Engineer: The target is a RelE/ParE family toxin from a type II toxin-antitoxin system of Asticcacaulis: MKVILSPRALSDLMDIAGYIAADNPRRAVSFTDEIEVRCRKLGDMPSAGLLFDEEAGVRRVTHARYNIYYRINTDHVRILRILHGARQVGEDDI

The starting binder is a nanobody: QVQLVESGGGLVQAGGSLRLSCAASGSIDGITVSGWYRQAPGKQRELVAAISRGGLTAYADSVKGRFTLSRDNAKNTVYLQMNSLKPEDTAVYYCNVPHGRDYWGQGTQVTVSS

Predicted starting complex, target first:
Amino acid sequence: MKVILSPRALSDLMDIAGYIAADNPRRAVSFTDEIEVRCRKLGDMPSAGLLFDEEAGVRRVTHARYNIYYRINTDHVRILRILHGARQVGEDDI
Amino acid sequence: QVQLVESGGGLVQAGGSLRLSCAASGSIDGITVSGWYRQAPGKQRELVAAISRGGLTAYADSVKGRFTLSRDNAKNTVYLQMNSLKPEDTAVYYCNVPHGRDYWGQGTQVTVSS
């Protein structure tokens, strides 16, 4: 199944990369690659994540300390947000 | 230290095409995620398109189907192919690479006449 990032999720990824790169530029590259790999794996196993918002069909998986929020559409997985796990996230934040 | 050079802007008739380039140089261990932003006079800078290191892309709704982002990791260069240009696309286009400090180029003017 094809994986598509929303503009908001890519902006989240840019923010994460910038945050890590302030202290560790090499880790910023490796970590954002890990997140991308995890996102692509959802194309193979879309139902792997826990339901976060049943009415909106939003699911969540975790990589390290970040949560990846996504939805399963007919022909693709759409990545909605990528947020730090310590952040309080309501359904309106997605 | 990172330097960004945008190029490829110009004046074009509606329906025309331009290809923007963003070349990064300096002490960078590869570009993680990069994006193109644009700012029209009197408006806030907005995300146009972004591409991850592995090639995942996202586009603003206003440019989907008309703009295509690509990257050449060996050259540390990101390209924005802009087709079917509209007067509403008139703006200064900036590339951005997150690297501890937000690095922005000088921008390249795109003007689309009707």

How does it sit?

Analyst: The structures are predicted, and every binding outcome is computed from them, not measured. Numbering is sequential along each chain, with no antibody scheme.

In CDR2, the binder's S52 hydrogen-bonds to target E36, the G54 backbone bonds to target E36 and R40, and R53 forms a salt bridge with target D33. Binder A50, L56 and A58 cover a patch around target L5, P7 and L10. In CDR1, D29 pairs with target R26, and V33 meets target L10, L13 and M14. CDR3's P98 also rests on M14. This design is our first baseline.

Engineer: What happens with G to D at binder position 35, plus A to Y at position 58?

Analyst: The mutant comes out far behind in the prediction. Binder G35 only grazes target M14, while A58 lies against target P7 and L10. The mutant has no reliable pose, so a buried charge or an oversized ring is only a possible cause.

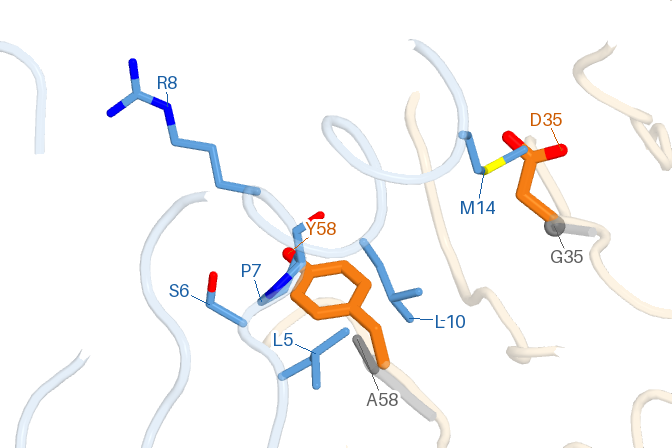
Swaps to D35 and Y58 overlaid on the baseline pose near target P7, L10 and M14, with old side chains gray, new ones orange and target residues blue. Each close-up shows one of several predicted models, with close polar atoms joined by dashes; the text follows the consensus of the predictions, so the two can differ.

Engineer: And D to E at position 29, with L to A at position 56?

Analyst: The pair is predicted to be harmless. Binder E29 keeps the salt bridge to target R26, while A56 keeps target L5 but no longer reaches E36 or R40. Elsewhere, binder P98 gains target A17 and binder A58 loses target L10. With no net gain, the baseline stays.

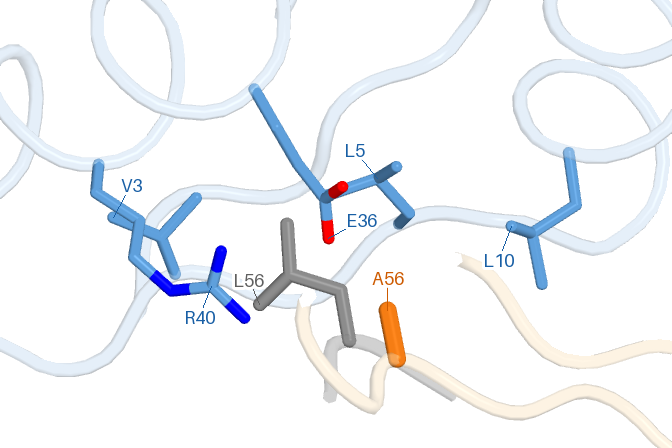
The swap to A56 beside target L5, E36 and R40.

Engineer: What about T to F at position 32 and S to N at position 52?

Analyst: Predicted affinity is much lower. In the baseline, binder T32 touches target V29 and binder S52 bonds to target E36. Either larger side chain might crowd that helix, but the mutant cannot be placed with confidence.

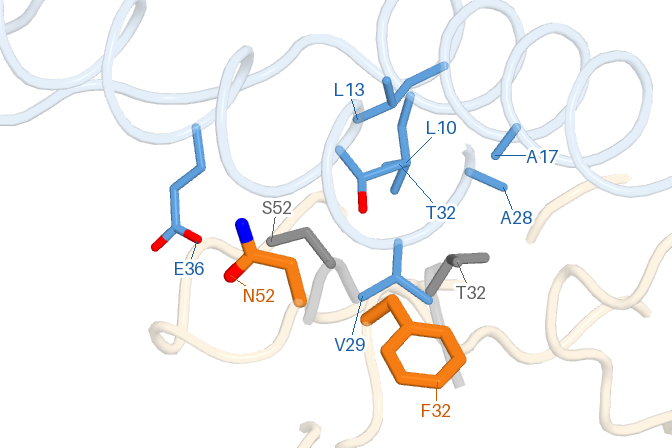
Swaps to F32 and N52 near target V29, T32 and E36.

Engineer: G to L at position 35, together with N to I at position 96?

Analyst: The predicted effect is strongly negative. Both original residues just brush target M14. Hydrophobic groups might seem suited to a methionine, but no dependable complex emerges, perhaps because there is no room for them.

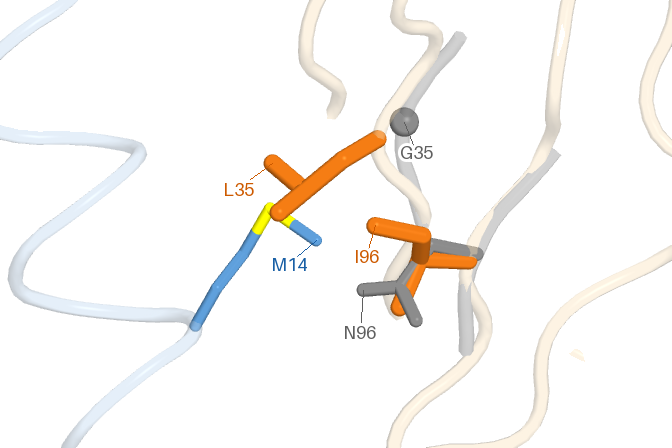
Swaps to L35 and I96 overlaid on the baseline pose by target M14.

Engineer: How does G to D at position 55 fare?

Analyst: It comes out level in the prediction. Like the glycine, the aspartate hardly engages target E36 and R40, which suggests an exposed position. Binder P98 picks up target A17, but the swap is not kept.

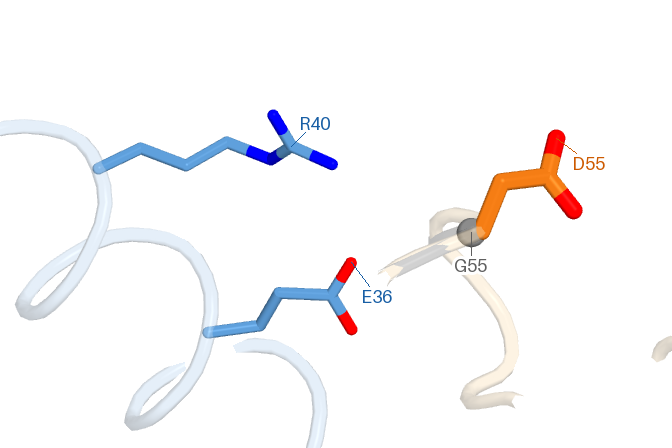
The swap to D55 near target E36 and R40.

Engineer: Suppose we take S to D at position 52 and G to H at position 54.

Analyst: That is a poorer predicted binder, with no trustworthy pose. Both original residues hydrogen-bond to target E36. Aspartate could repel that glutamate, and histidine could distort the glycine backbone that also holds target R40.

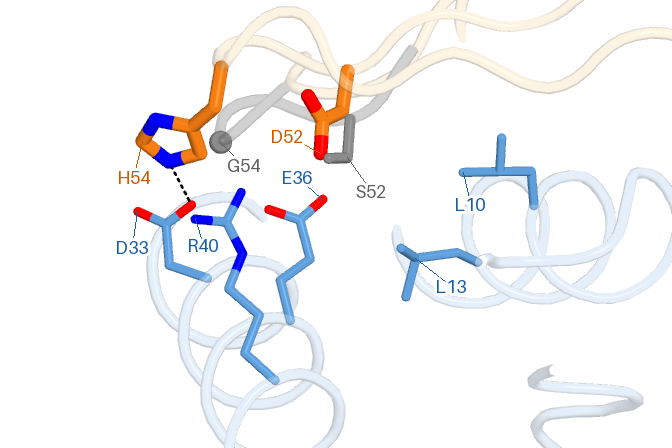
Swaps to D52 and H54 near target D33, E36 and R40.

Engineer: What does G to F at position 35 do alone?

Analyst: It is predicted to be very harmful. Glycine's faint contact with target M14 gives way to an uncertain placement. This isolates position 35, and together with the aspartate and leucine mutants it suggests that a sizeable side chain does not fit there.

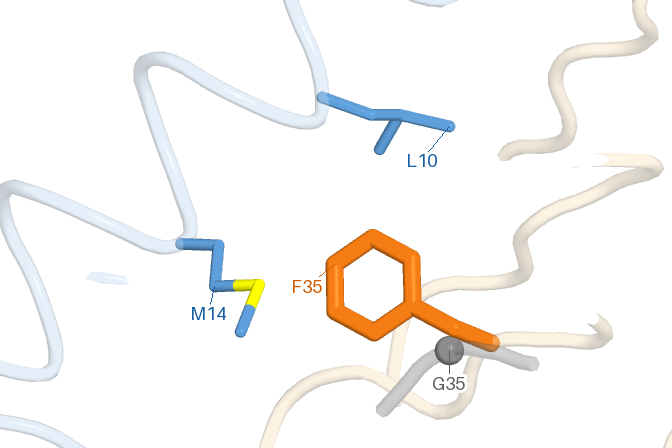
The swap to F35 near target L10 and M14.

Engineer: And L to I at position 56, with G to D at position 100?

Analyst: The mutant comes out behind in the prediction. Binder L56 lies across target L5, E36 and R40, and binder G100 skims target G18, A21 and A22. Without a credible new pose, the contacts cannot say whether the altered branching or the added charge matters.

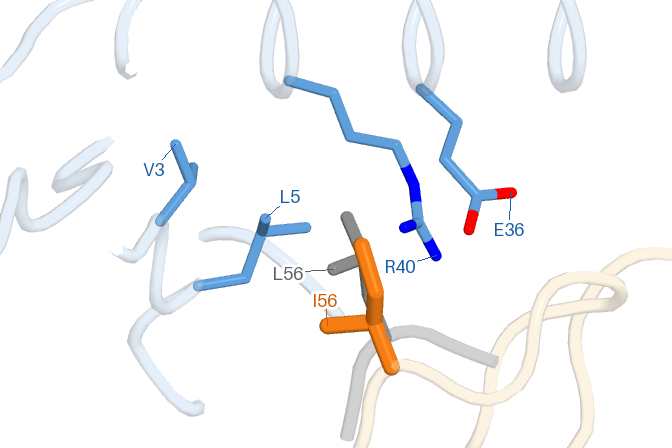
The swap to I56 among target V3, L5, E36 and R40.

Engineer: What of D to T at position 29?

Analyst: Predicted affinity is about unchanged, so the baseline stands. Threonine still leans on target R26 but loses the salt bridge, while binder P98 gains target A17. That charge pair appears dispensable.

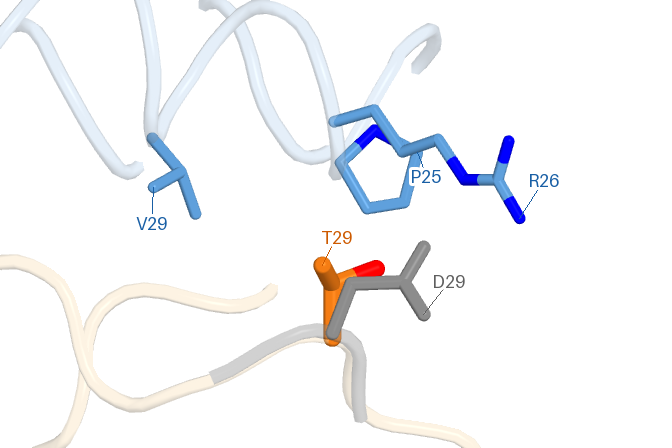
The swap to T29 near target P25, R26 and V29.

Engineer: R to S at position 53, plus G to R at position 55?

Analyst: The predicted effect is negative, and the pose is unresolved. Binder R53 rests on target V29 and pairs with D33, whereas binder G55 makes little contact. Serine cannot supply that salt bridge, a plausible cause, though the swaps come together.

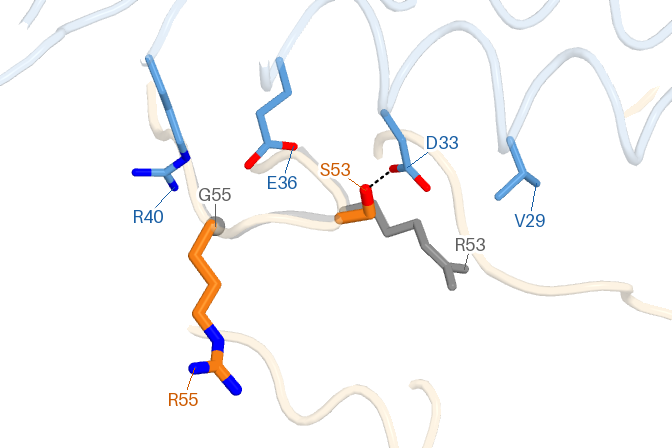
Swaps to S53 and R55 near target V29, D33, E36 and R40.

Engineer: What if G to R at position 55 comes with L to Y at position 56?

Analyst: The predicted effect is neutral. Binder Y56 retains leucine's contacts, adds target V3 and hydrogen-bonds to R40, and binder T32 gains target A17, yet these bring no advantage and neither swap is kept. Binder R55 only grazes target E36. Its tolerance here points toward losing R53 as the previous mutant's problem.

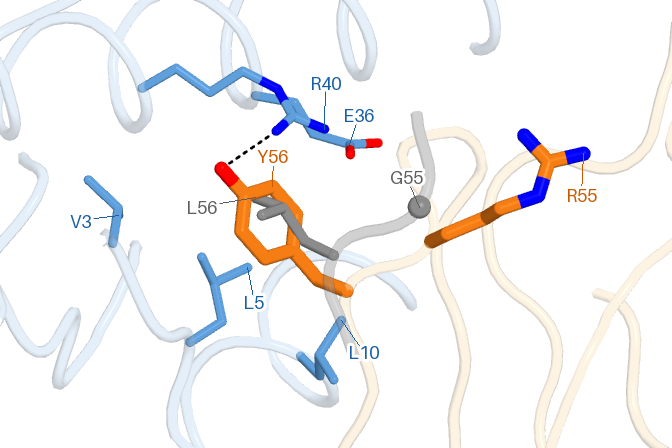
Swaps to R55 and Y56 near target V3, L5, E36 and R40.

Engineer: How about G to K at position 35 and G to V at position 100?

Analyst: Predicted affinity is lower. Both glycines lightly touch the target stretch from M14 to A22, and the mutant finds no convincing placement. That fits crowding at binder position 35, although valine may contribute.

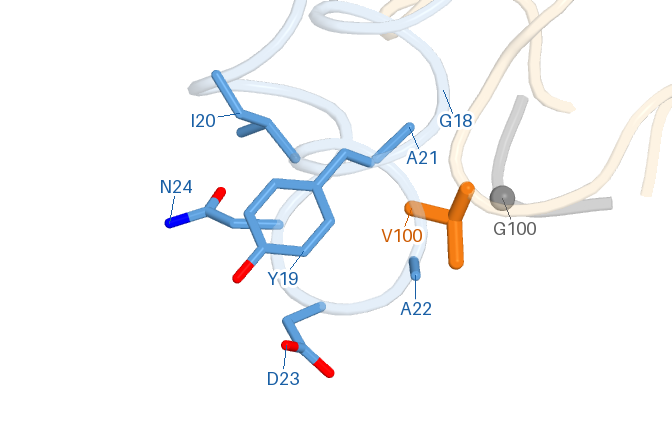
The swap to V100 overlaid on the baseline pose near target G18, A21 and A22.

Engineer: And T to I at position 32, with G to D at position 55?

Analyst: This mutant comes out ahead in the prediction. Binder I32 keeps target V29 and also reaches the target's own T32, while binder D55 stays at the margin of target E36 and R40. Since D55 alone is neutral, the likely source is isoleucine's larger nonpolar surface against the helix. Both swaps enter the baseline.

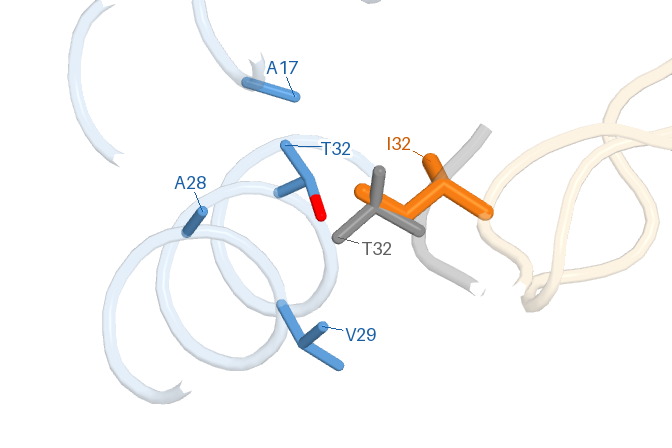
The swap to I32 near target A17, A28, V29 and T32.

Engineer: What does T to L at position 57 do?

Analyst: It is predicted to be helpful, and joins the baseline. Either residue makes the same backbone-to-backbone hydrogen bond with L5 in a target strand, so the contacts do not explain the gain.

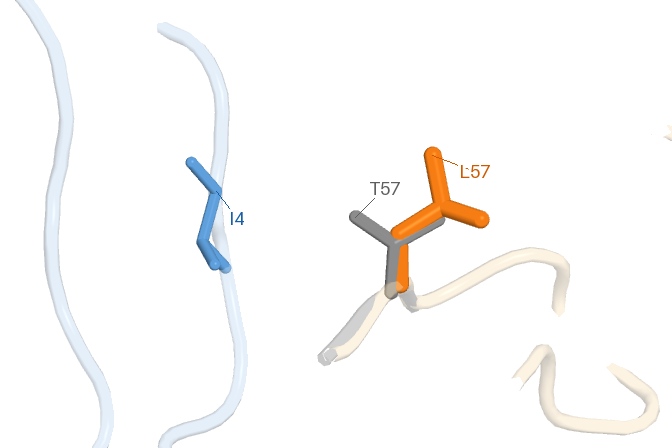
The swap to L57 beside target I4.

Engineer: S to T at position 52, along with P to L at position 98?

Analyst: That is a far better predicted binder. Binder T52 preserves the hydrogen bond to target E36 and now also presses against it. Binder L98 lies on target M14, as proline does. Threonine's extra methyl may fill a gap, and leucine may fit the methionine better, but neither is isolated. Both are carried forward.

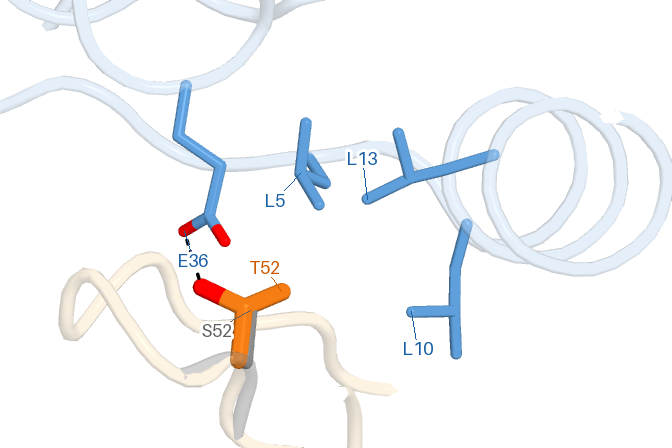
The swap to T52 near target L5, L10, L13 and E36.

Engineer: And L to F at position 98?

Analyst: It comes out about even in the prediction. The ring keeps target M14 and extends to A17 and G18, while binder I32 loses target A28. Those changes may offset each other, and leucine stays.

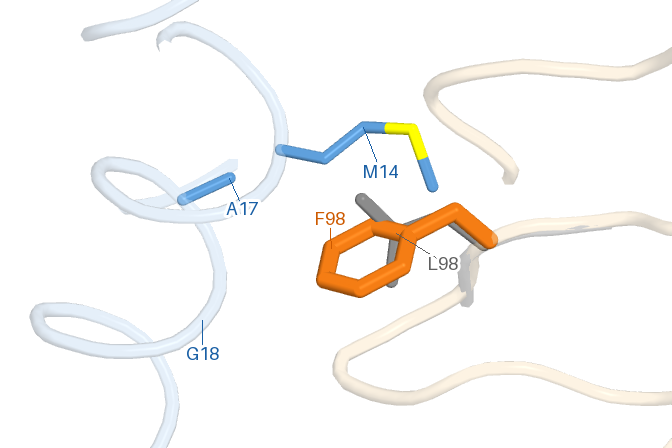
The swap to F98 near target M14, A17 and G18.

Engineer: Which design is best overall?

Analyst: The one carrying I32, T52, D55, L57 and L98, whose predicted affinity is much higher than at the start: QVQLVESGGGLVQAGGSLRLSCAASGSIDGIIVSGWYRQAPGKQRELVAAITRGDLLAYADSVKGRFTLSRDNAKNTVYLQMNSLKPEDTAVYYCNVLHGRDYWGQGTQVTVSS

Its interface is confidently modelled. It includes a backbone hydrogen bond from binder D55 to target R40, framework L47 against target P7 and L10, and a salt bridge from binder D61 to target R78, although the binder's like-charged K64 remains near that arginine.

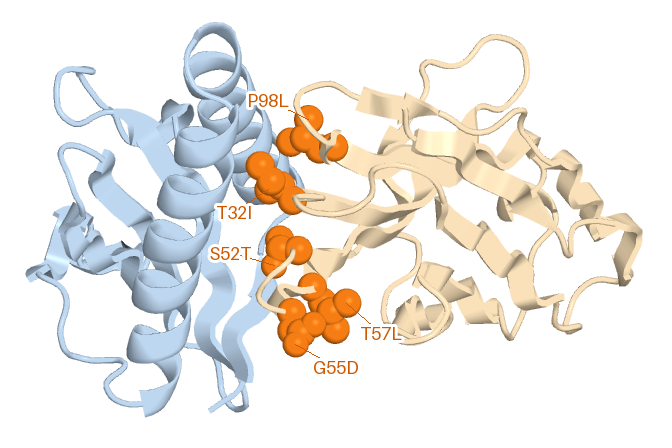
The whole final complex, with the target pale blue, the binder pale orange and side chains that differ from the start as orange spheres.

Engineer: So what does this target want from a binder?

Analyst: The predictions favor nonpolar contacts around a polar CDR2 anchor. The nonpolar part has binder I32 against target A28, V29 and T32, binder V33, A50 and A58 over target L10, and leucine or phenylalanine at position 98 on target M14. The anchor has a small hydroxyl residue at position 52, threonine in the best design, for target E36, glycine at 54 for target E36 and R40, and arginine at 53 for target D33. Leucine is favored at 57, beside the target strand.

Binder positions 29, 55 and 56 accept some variety. The predictions argue against replacing G35 and, less certainly because those swaps come in pairs, against aromatics at 32 or 58, asparagine or aspartate at 52, and losing R53, G54 or G100.